# Fitting a helical minibinder to the loops of a RecO-like protein

How can a helical binder grip a surface made largely of loops? This site, on a DNA replication/recombination mediator RecO N-terminal domain-containing protein from the Parcubacteria group, mixed nonpolar side chains with aspartates and exposed backbone. Covering such a surface displaces water, so any polar group that becomes buried needs a new partner.

Target sequence: MVEHYTKAVVLARDPRGELDAAITLYTKDFGKVIAKAKSIRRFTSKLSGHLTPGSLTKIRIVERNGAGHQVVDALSTRVEVTEDLLRFLSFINQLAPVNMPDLQLWHELEAILENSLVDKVTYRRIIGVLGYDADEATCNNCNSKKIAYFAPRDIMFLCDSCFKGFSFKTNEIFSI

Starting binder, 63 residues: MDEEDLRIEFYRVALLYNEGRPDEEQEEMLERLLERFEEGDPPDSDEFMKQLRYLLRKIRRRQ

Here is the predicted structure of the unmutated complex.
Amino acid sequence: MVEHYTKAVVLARDPRGELDAAITLYTKDFGKVIAKAKSIRRFTSKLSGHLTPGSLTKIRIVERNGAGHQVVDALSTRVEVTEDLLRFLSFINQLAPVNMPDLQLWHELEAILENSLVDKVTYRRIIGVLGYDADEATCNNCNSKKIAYFAPRDIMFLCDSCFKGFSFKTNEIFSI
Amino acid sequence: MDEEDLRIEFYRVALLYNEGRPDEEQEEMLERLLERFEEGDPPDSDEFMKQLRYLLRKIRRRQ
Repeated sequence: MVEHYTKAVVLARDPRGELDAAITLYTKDFGKVIAKAKSIRRFTSKLSGHLTPGSLTKIRIVERNGAGHQVVDALSTRVEVTEDLLRFLSFINQLAPVNMPDLQLWHELEAILENSLVDKVTYRRIIGVLGYDADEATCNNCNSKKIAYFAPRDIMFLCDSCFKGFSFKTNEIFSI
Repeated sequence: MDEEDLRIEFYRVALLYNEGRPDEEQEEMLERLLERFEEGDPPDSDEFMKQLRYLLRKIRRRQ
């Protein structure tokens, strides 16, 4: 059994079975990690309040004999969580690969969580941190230089007029 | 040897990137690895390809 201690941002929390959840974390030391949290949906859970999406937390995770990762301890700091922040963390979750630490991205995430400000400038800056160039990008449909949207699943930049010809769900498209 | 050894080498270069820039030889190795997998010898894991593309994109953007 190997234990790891790292800072992390909780990107998502998904139920598993009746009482457990899968916690998607962007960790400072290991990049994106998906870890099980046992019994977190019980009323007596000591971890539940420290593993909510948008939390900036210090975590301890363990790995046992091919059983995957489990969160065994967490202590979050107070962060103002807004709908805009949660939407942004969904964006990060869609683009970040598993097990790829990136300190540049980590420091940006930490700063964003401490300030709780997410706007179009934030998205363009983060797209650049992720290795894309929004300033030199053109619409993938018509080659317009007037980019207004980014679709992370297809890595697609769109201008306003071409965006209207697509049917995106809210979590599939982002104003940049 | 081949896929597992390649994953170990990739992981080692990824760690060097986070601590500093990998040398030119390691960057060229990653570019050849990407070409190999895109041209018809893909790994078993779509996630590994996502990791490889991410690292190369980051290295190429670094200025």

Helices 1 and 3 of the binder faced two target stretches, roughly Pro97 to Leu105 and Gly128 to Asp133. Every structure and every gain, loss or tie described here was computed, not measured. Each step applied one or more binder replacements to the baseline, meaning the best design up to that point.

## Step 1: R57I

R57I came out behind in the prediction and was dropped. Arg57, on helix 3, had hydrogen-bonded to the target's Tyr132 and Leu130 backbone while lying against Gly131 and Tyr132. The variant could not be placed reliably, plausibly because isoleucine lacks both arginine's reach and its side-chain donors.

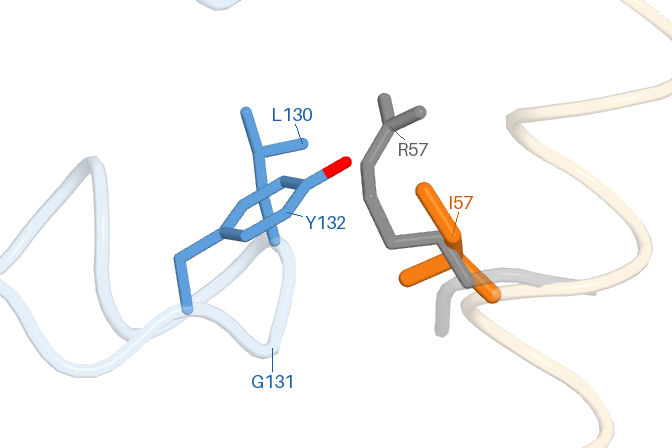
R57I beside target Leu130, Gly131 and Tyr132, with the old side chain gray, the new one orange and target residues blue. Dashes in these pictures mark polar contacts in a single prediction; the discussion ignores those that don't recur across predictions.

## Step 2: K50E

K50E gave a better predicted binder and became the baseline. Lys50, on helix 3, had bonded to the target's Gln94 backbone and rested on Pro97, but it also sat near the target's positively charged Lys32. Glu50 only grazed Pro97, so relief of charge repulsion probably outweighed the lost contact. Binder Glu47 also moved its hydrogen bond from the target's Val98 backbone to Asn99.

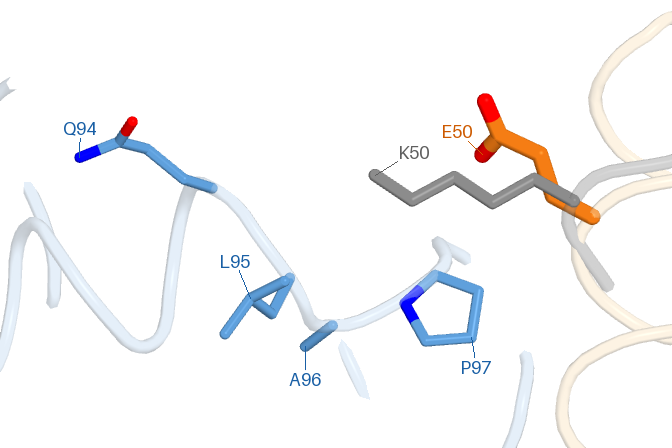
K50E with target Gln94, Leu95, Ala96 and Pro97.

## Step 3: A14L and R61Q

A14L with R61Q came out level in the prediction, leaving the baseline unchanged. On helix 1, Leu14 extended alanine's contact with target Met100 to Pro101. On helix 3, Gln61 preserved arginine's hydrogen bonds to the target backbone at Gly128 and Tyr132, but gave up some packing and the salt bridge to Asp133. The effects may have cancelled, or both may have been small.

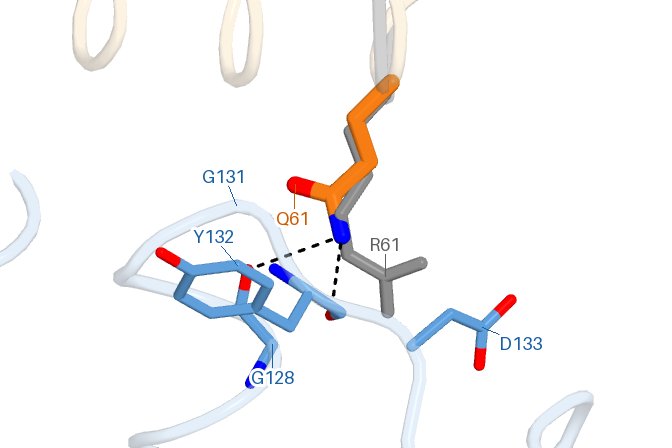
R61Q with target Gly128, Gly131, Tyr132 and Asp133.

## Step 4: R7K and R61Q

Pairing R7K with R61Q made no clear difference in silico, and neither was kept. Position 7, on helix 1, had no lasting target contact with either side chain. Gln61 again retained the backbone bonds without the bridge to target Asp133, suggesting that this charge pair was dispensable.

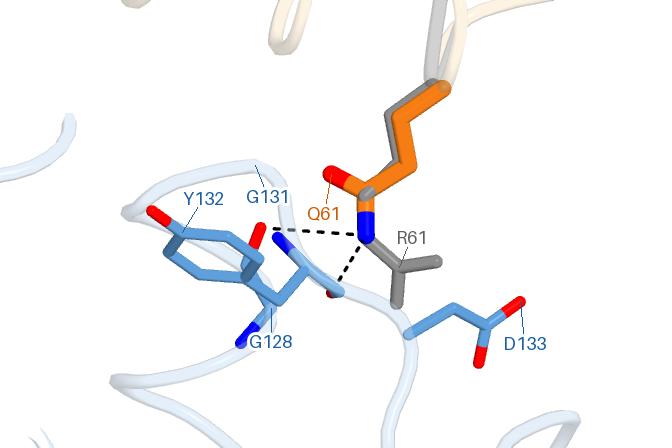
R61Q near target Gly128 and Gly131 through Asp133.

## Step 5: Y11R, Y54K, R57Q and R61N

Y11R, Y54K, R57Q and R61N together underperformed badly in silico and were discarded. Tyr11 had only brushed target Asn99, but Tyr54, on helix 3, had lain against Pro97, Met100 and Leu130 while hydrogen-bonding to Asp102. Losing that ring and shortening both arginines likely removed much of the grip. No dependable complex emerged, and no single replacement could be blamed.

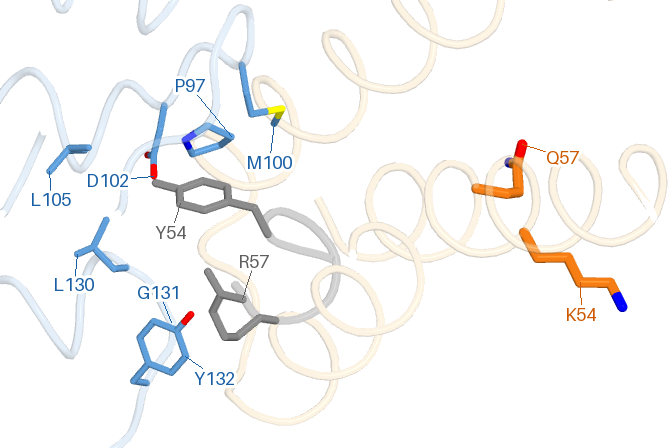
Y54K and R57Q laid onto the earlier design's pose, with target residues including Met100, Asp102, Leu130 and Tyr132.

## Step 6: Y17W, L33I, D41G and R61Q

The combination of Y17W, L33I, D41G and R61Q outperformed the baseline in silico, and all four were carried forward. On helix 1, Tyr17 had hardly reached target Gln104, whereas the larger Trp17 lay against Met100 and Asp102. Gln61 behaved as before, and neither Ile33 in helix 2 nor Gly41 in a loop held a target contact. Tryptophan's extra coverage was a plausible contributor, though this step did not isolate it.

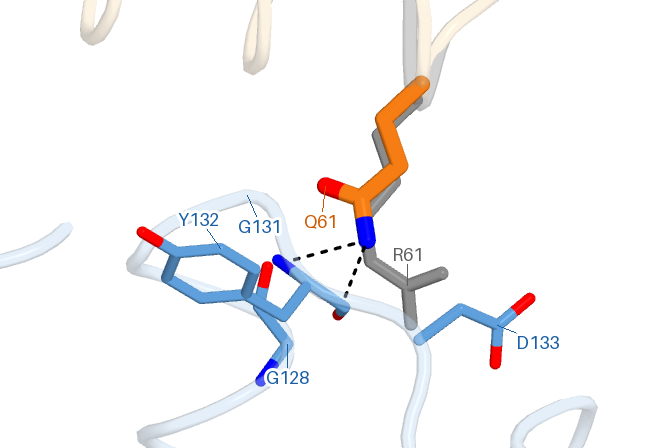
R61Q alongside target Gly128, Gly131, Tyr132 and Asp133.

## Step 7: E47R and Y54F

E47R plus Y54F made a much poorer predicted binder, and the baseline stood. Glu47, on helix 3, had leaned on target Val98, while Tyr54 had bonded to Asp102. The pair reversed a charge and deleted a hydroxyl, and either could explain why no trustworthy binding arrangement was found.

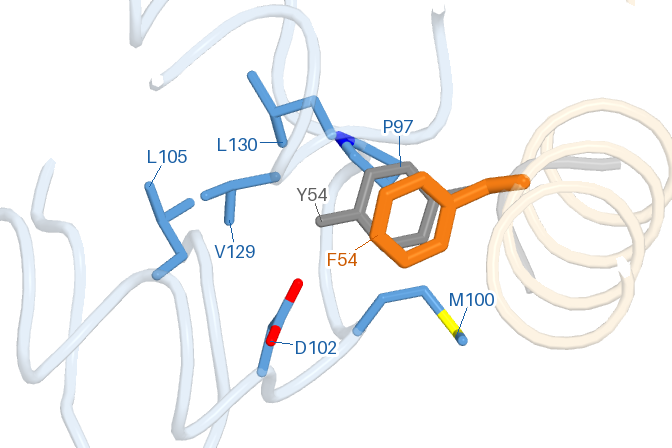
Y54F with target Pro97, Met100, Asp102, Leu105, Val129 and Leu130.

## Step 8: E50D and Q61F

With E50D and Q61F, the prediction was essentially tied, so neither was adopted. Asp50 kept the negative charge and the faint contact with target Pro97. Phe61 exchanged glutamine's backbone bonds for broader packing over target Gly128, Gly131, Tyr132 and Asp133. Glycines have no side chain in the way, which may have let a flat ring substitute for the polar contacts.

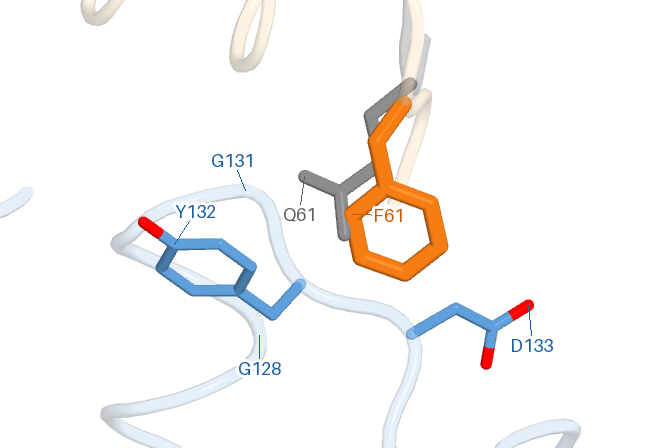
Q61F with target Gly128, Gly131, Tyr132 and Asp133.

## Step 9: Y54F

Y54F alone came out far behind in the prediction and was set aside. The ring still lay against target Pro97, Met100 and Leu130, but the hydrogen bond and packing with Asp102 disappeared, and binder Trp17 lost contact with Met100. Because only the hydroxyl had been removed, its bond to the aspartate appeared to be central. This replacement could by itself have accounted for step 7.

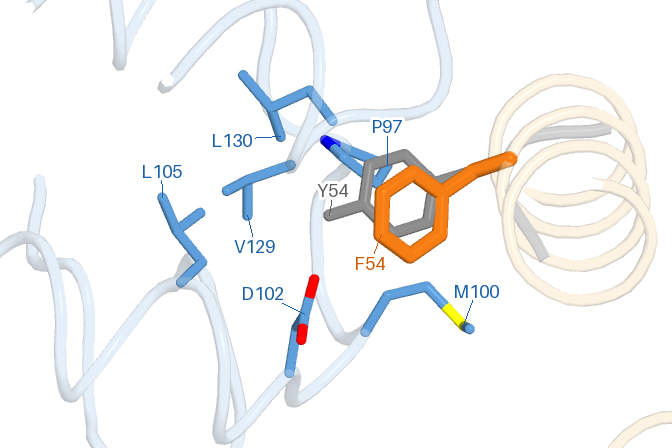
Y54F among target residues including Pro97, Met100, Asp102 and Leu130.

## Step 10: Y54M and R62Y

Y54M with R62Y also underperformed by a wide margin in silico and was not retained. Arg62, at the end of helix 3, had made no regular target contact. Methionine offered neither tyrosine's ring nor its hydroxyl for target Asp102, making Y54M the likelier reason that the complex could not be modelled convincingly.

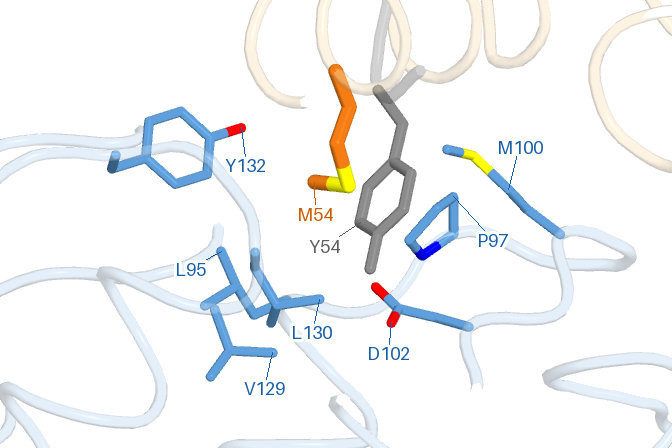
Y54M with target residues including Pro97, Met100, Asp102 and Leu130.

## Step 11: E3F, W17Y, Q51L and Q61M

E3F, W17Y, Q51L and Q61M produced a poorer predicted binder, so the baseline remained. On helix 3, Leu51 touched target Pro97 and Met100 but could not reproduce glutamine's bond to the Val98 backbone. Met61 likewise traded backbone bonds for packing. Tyr17 gave up tryptophan's contacts with target Met100 and Asp102, and Phe3 on helix 1 stayed clear. Leaving the Val98 backbone without its partner was one possible cost among several.

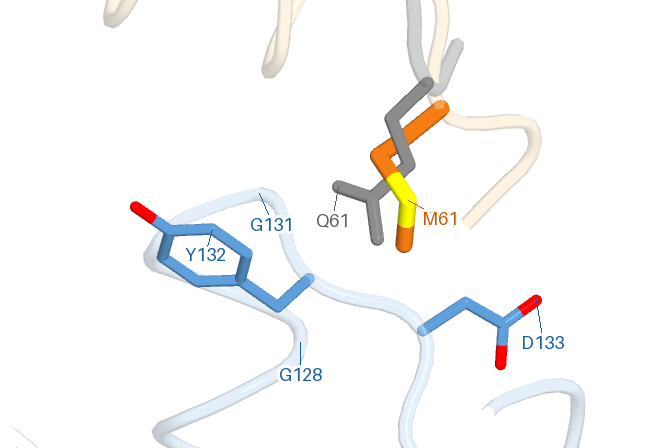
Q61M with target Gly128, Gly131, Tyr132 and Asp133.

## Step 12: R57S and K58I

R57S and K58I together fell far behind in the prediction and were dropped. Lys58, on helix 3, had linked both target stretches through a salt bridge to Asp102 and hydrogen bonds to Gln104 and the Val129 backbone. Isoleucine could supply none of these, and serine was probably too short to stand in for Arg57. The variant had no reliable placement.

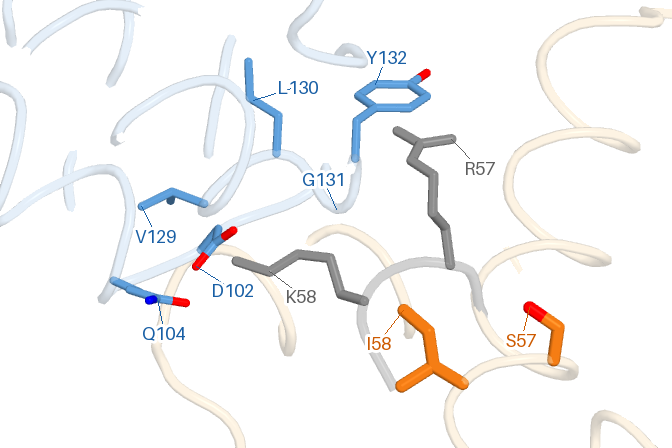
K58I and R57S laid onto the earlier design's pose, with target Asp102, Gln104 and Val129 through Tyr132.

## Step 13: N18L, E50L, Y54H and R57Y

The set N18L, E50L, Y54H and R57Y was a far poorer predicted binder and went no further. It removed the amide with which Asn18, on helix 1, had bonded to the target's Leu103 backbone, along with the charge at position 50. It also altered the side chains serving target Asp102 and Tyr132. Without a credible complex, these costs could not be separated.

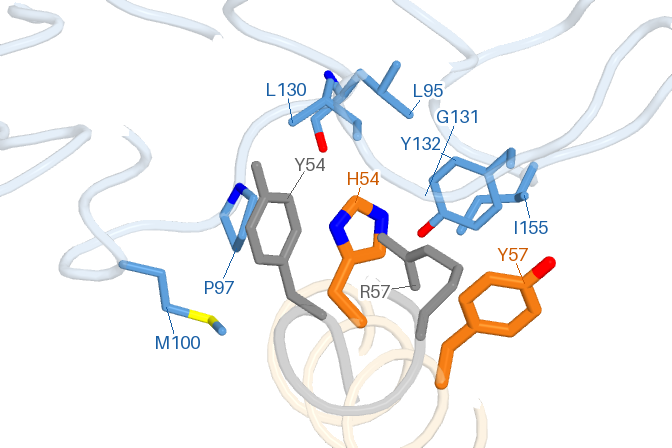
Y54H and R57Y with target residues including Pro97, Met100, Leu130 and Tyr132.

## Step 14: E3F and A14L

E3F with A14L came out ahead in the prediction and formed the new baseline. Ala14 had by now only skimmed target Met100, while Leu14 packed against both Met100 and Pro101. Binder Asn18 regained a bond to the Pro101 backbone, although Trp17 lost Met100 and Gln61 lost its Gly128 bond. Phe3 had no steady target contact, so better filling by leucine was the natural reading. Still, A14L was never tested alone and had been part of a tie in step 3.

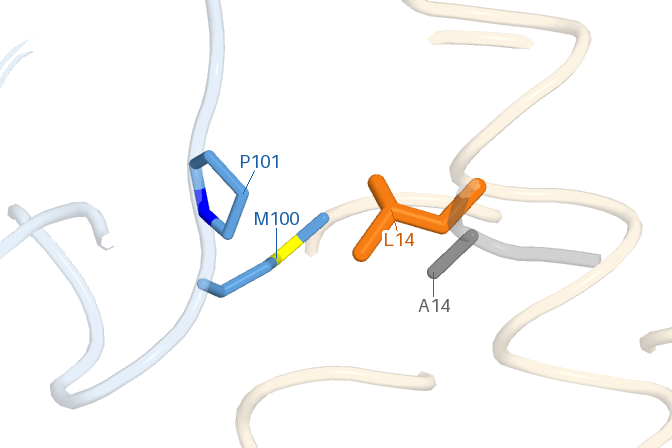
A14L with target Met100 and Pro101.

## Step 15: W17Y

The reversion W17Y was about as good a predicted binder as the baseline, and tryptophan stayed. Trp17 had no persistent target contact in this baseline, and Tyr17 merely brushed Asp102 and Gln104. With Leu14 covering target Met100, the larger ring may have had little left to add.

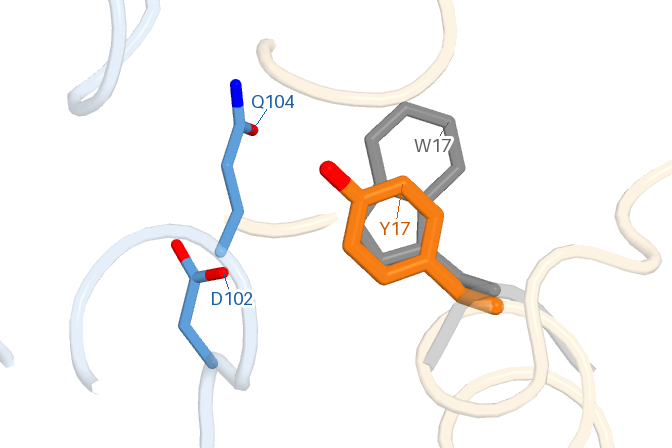
W17Y with target Asp102 and Gln104.

## Step 16: L14F and Q51R

Combining L14F and Q51R underperformed heavily in silico, and both were discarded. Phe14 still contacted target Met100 and Pro101, while Arg51 lay against Asn99 and Met100 without glutamine's bond to the Val98 backbone. Binder Asn18 also lost its backbone bonds to Pro101 and Leu103, and Glu47 its bond to Asn99. The bulkier pair may have pushed neighboring polar groups out of position.

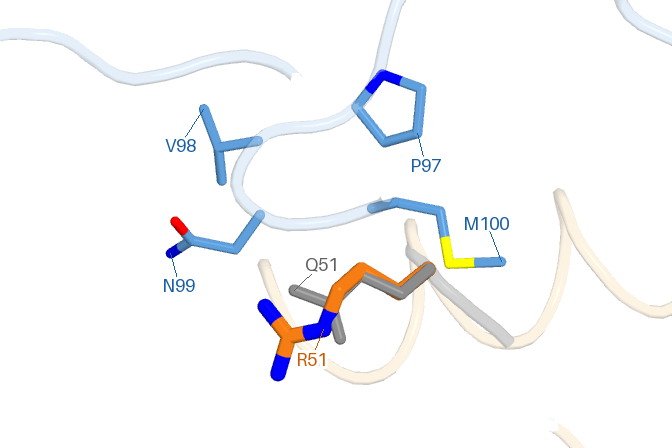
Q51R with target Pro97, Val98, Asn99 and Met100.

## Step 17: E50R, R57Y, K58D and Q61F

E50R, R57Y, K58D and Q61F landed well behind in the prediction, leaving the baseline intact. The modelled placement was unreliable. Judging from the earlier contacts, Asp58 would have faced target Asp102 with a like charge, and Arg50 could have restored the repulsion with target Lys32. The replacements also removed the side chains of Arg57 and Gln61 that had bonded to the target backbone.

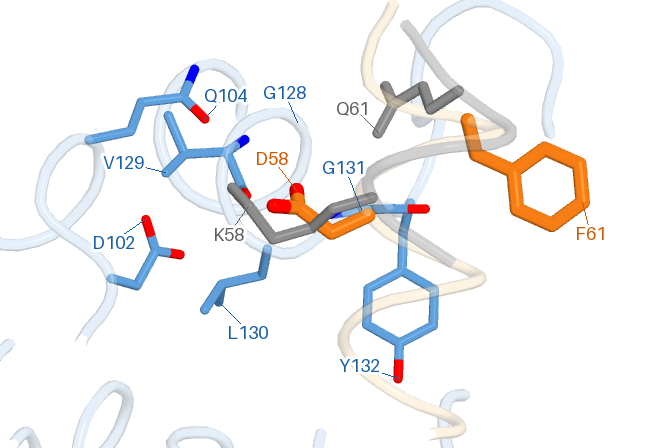
Q61F and K58D laid onto the earlier design's pose, with target Asp102, Gln104 and Gly128 through Tyr132.

## Step 18: E9A and P22A

E9A and P22A together outperformed the baseline in silico and were kept. Neither position 9 in helix 1 nor position 22 in the following loop touched the target consistently, before or after. The contacts did not explain the gain, though an effect on the binder's own fold was possible.

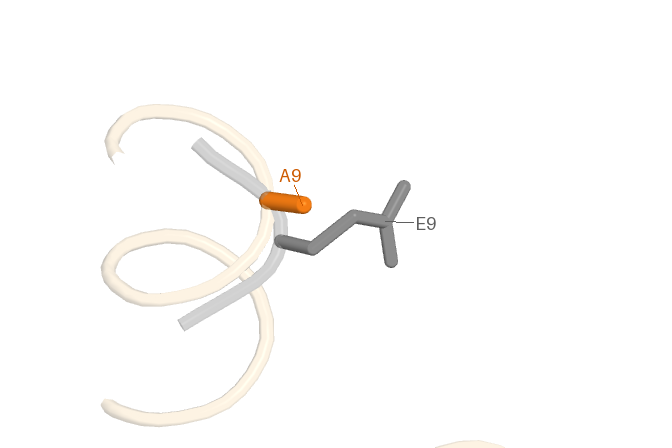
E9A, with no target residue close enough to be drawn.

## Step 19: L6K and I8A

L6K with I8A yielded a much poorer predicted binder and was not adopted. Neither helix 1 position had a stable target contact in either design. Binder Lys58 shifted its packing from target Asp102 to Val129 and Leu130, which hardly explained so large a loss. Removing two hydrophobic side chains may have loosened the helical bundle.

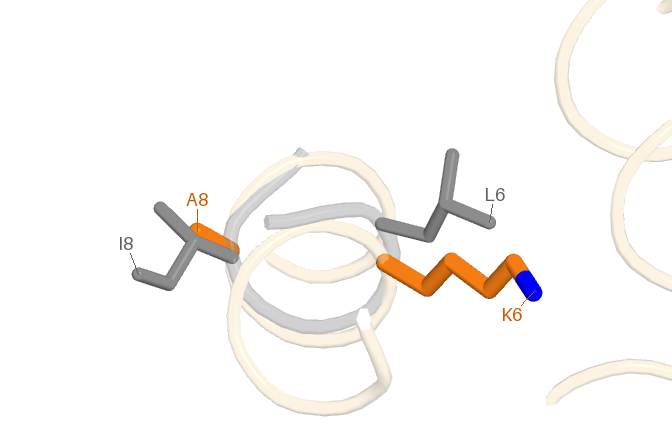
L6K and I8A, with no target residue near enough to be shown.

## What this target wants from a binder

The best design was the baseline from step 18, a far better predicted binder than the start, with a confidently modelled interface. It carried E3F, E9A, A14L, Y17W, P22A, L33I, D41G, K50E and R61Q.

Final sequence: MDFEDLRIAFYRVLLLWNEGRADEEQEEMLERILERFEEGGPPDSDEFMEQLRYLLRKIRQRQ

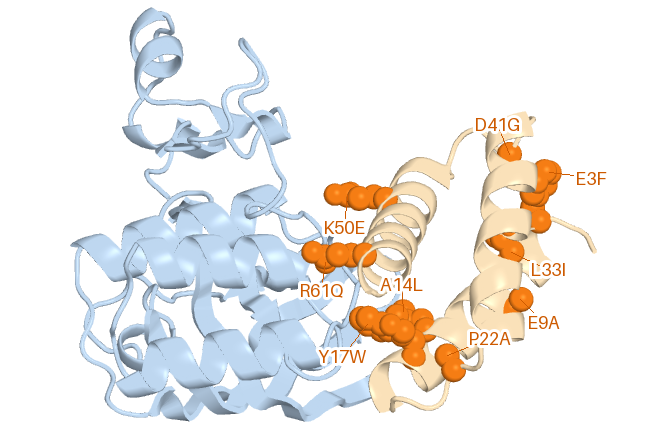
The whole final complex, with the target pale blue, the binder pale orange and side chains that differ from the start as orange spheres.

The predictions favored precisely placed polar groups on helix 3, supported by nonpolar packing. Single replacements gave the clearest evidence: tyrosine at 54, with its hydroxyl on target Asp102; arginine at 57, reaching the Leu130 backbone and Tyr132; and glutamate rather than lysine at 50, near target Lys32.

With less direct support, they favored Lys58 for target Asp102, Gln104 and the Val129 backbone, and the amides of Gln51 and Asn18 for the backbone along Val98 to Leu103. Binder Leu14 and Leu55 covered target Met100, while Glu47 met Val98 and Asn99. Position 17 accepted either tryptophan or tyrosine once Leu14 was present, and position 61 tolerated arginine, glutamine or phenylalanine.

The predictions argued against a positive charge at 50, losing the hydroxyl at 54, trading the donors at 51, 57 or 58 for hydrocarbon, and enlarging 14 and 51 together. They also favored keeping hydrophobic Leu6 and Ile8, even though neither held a contact with the target.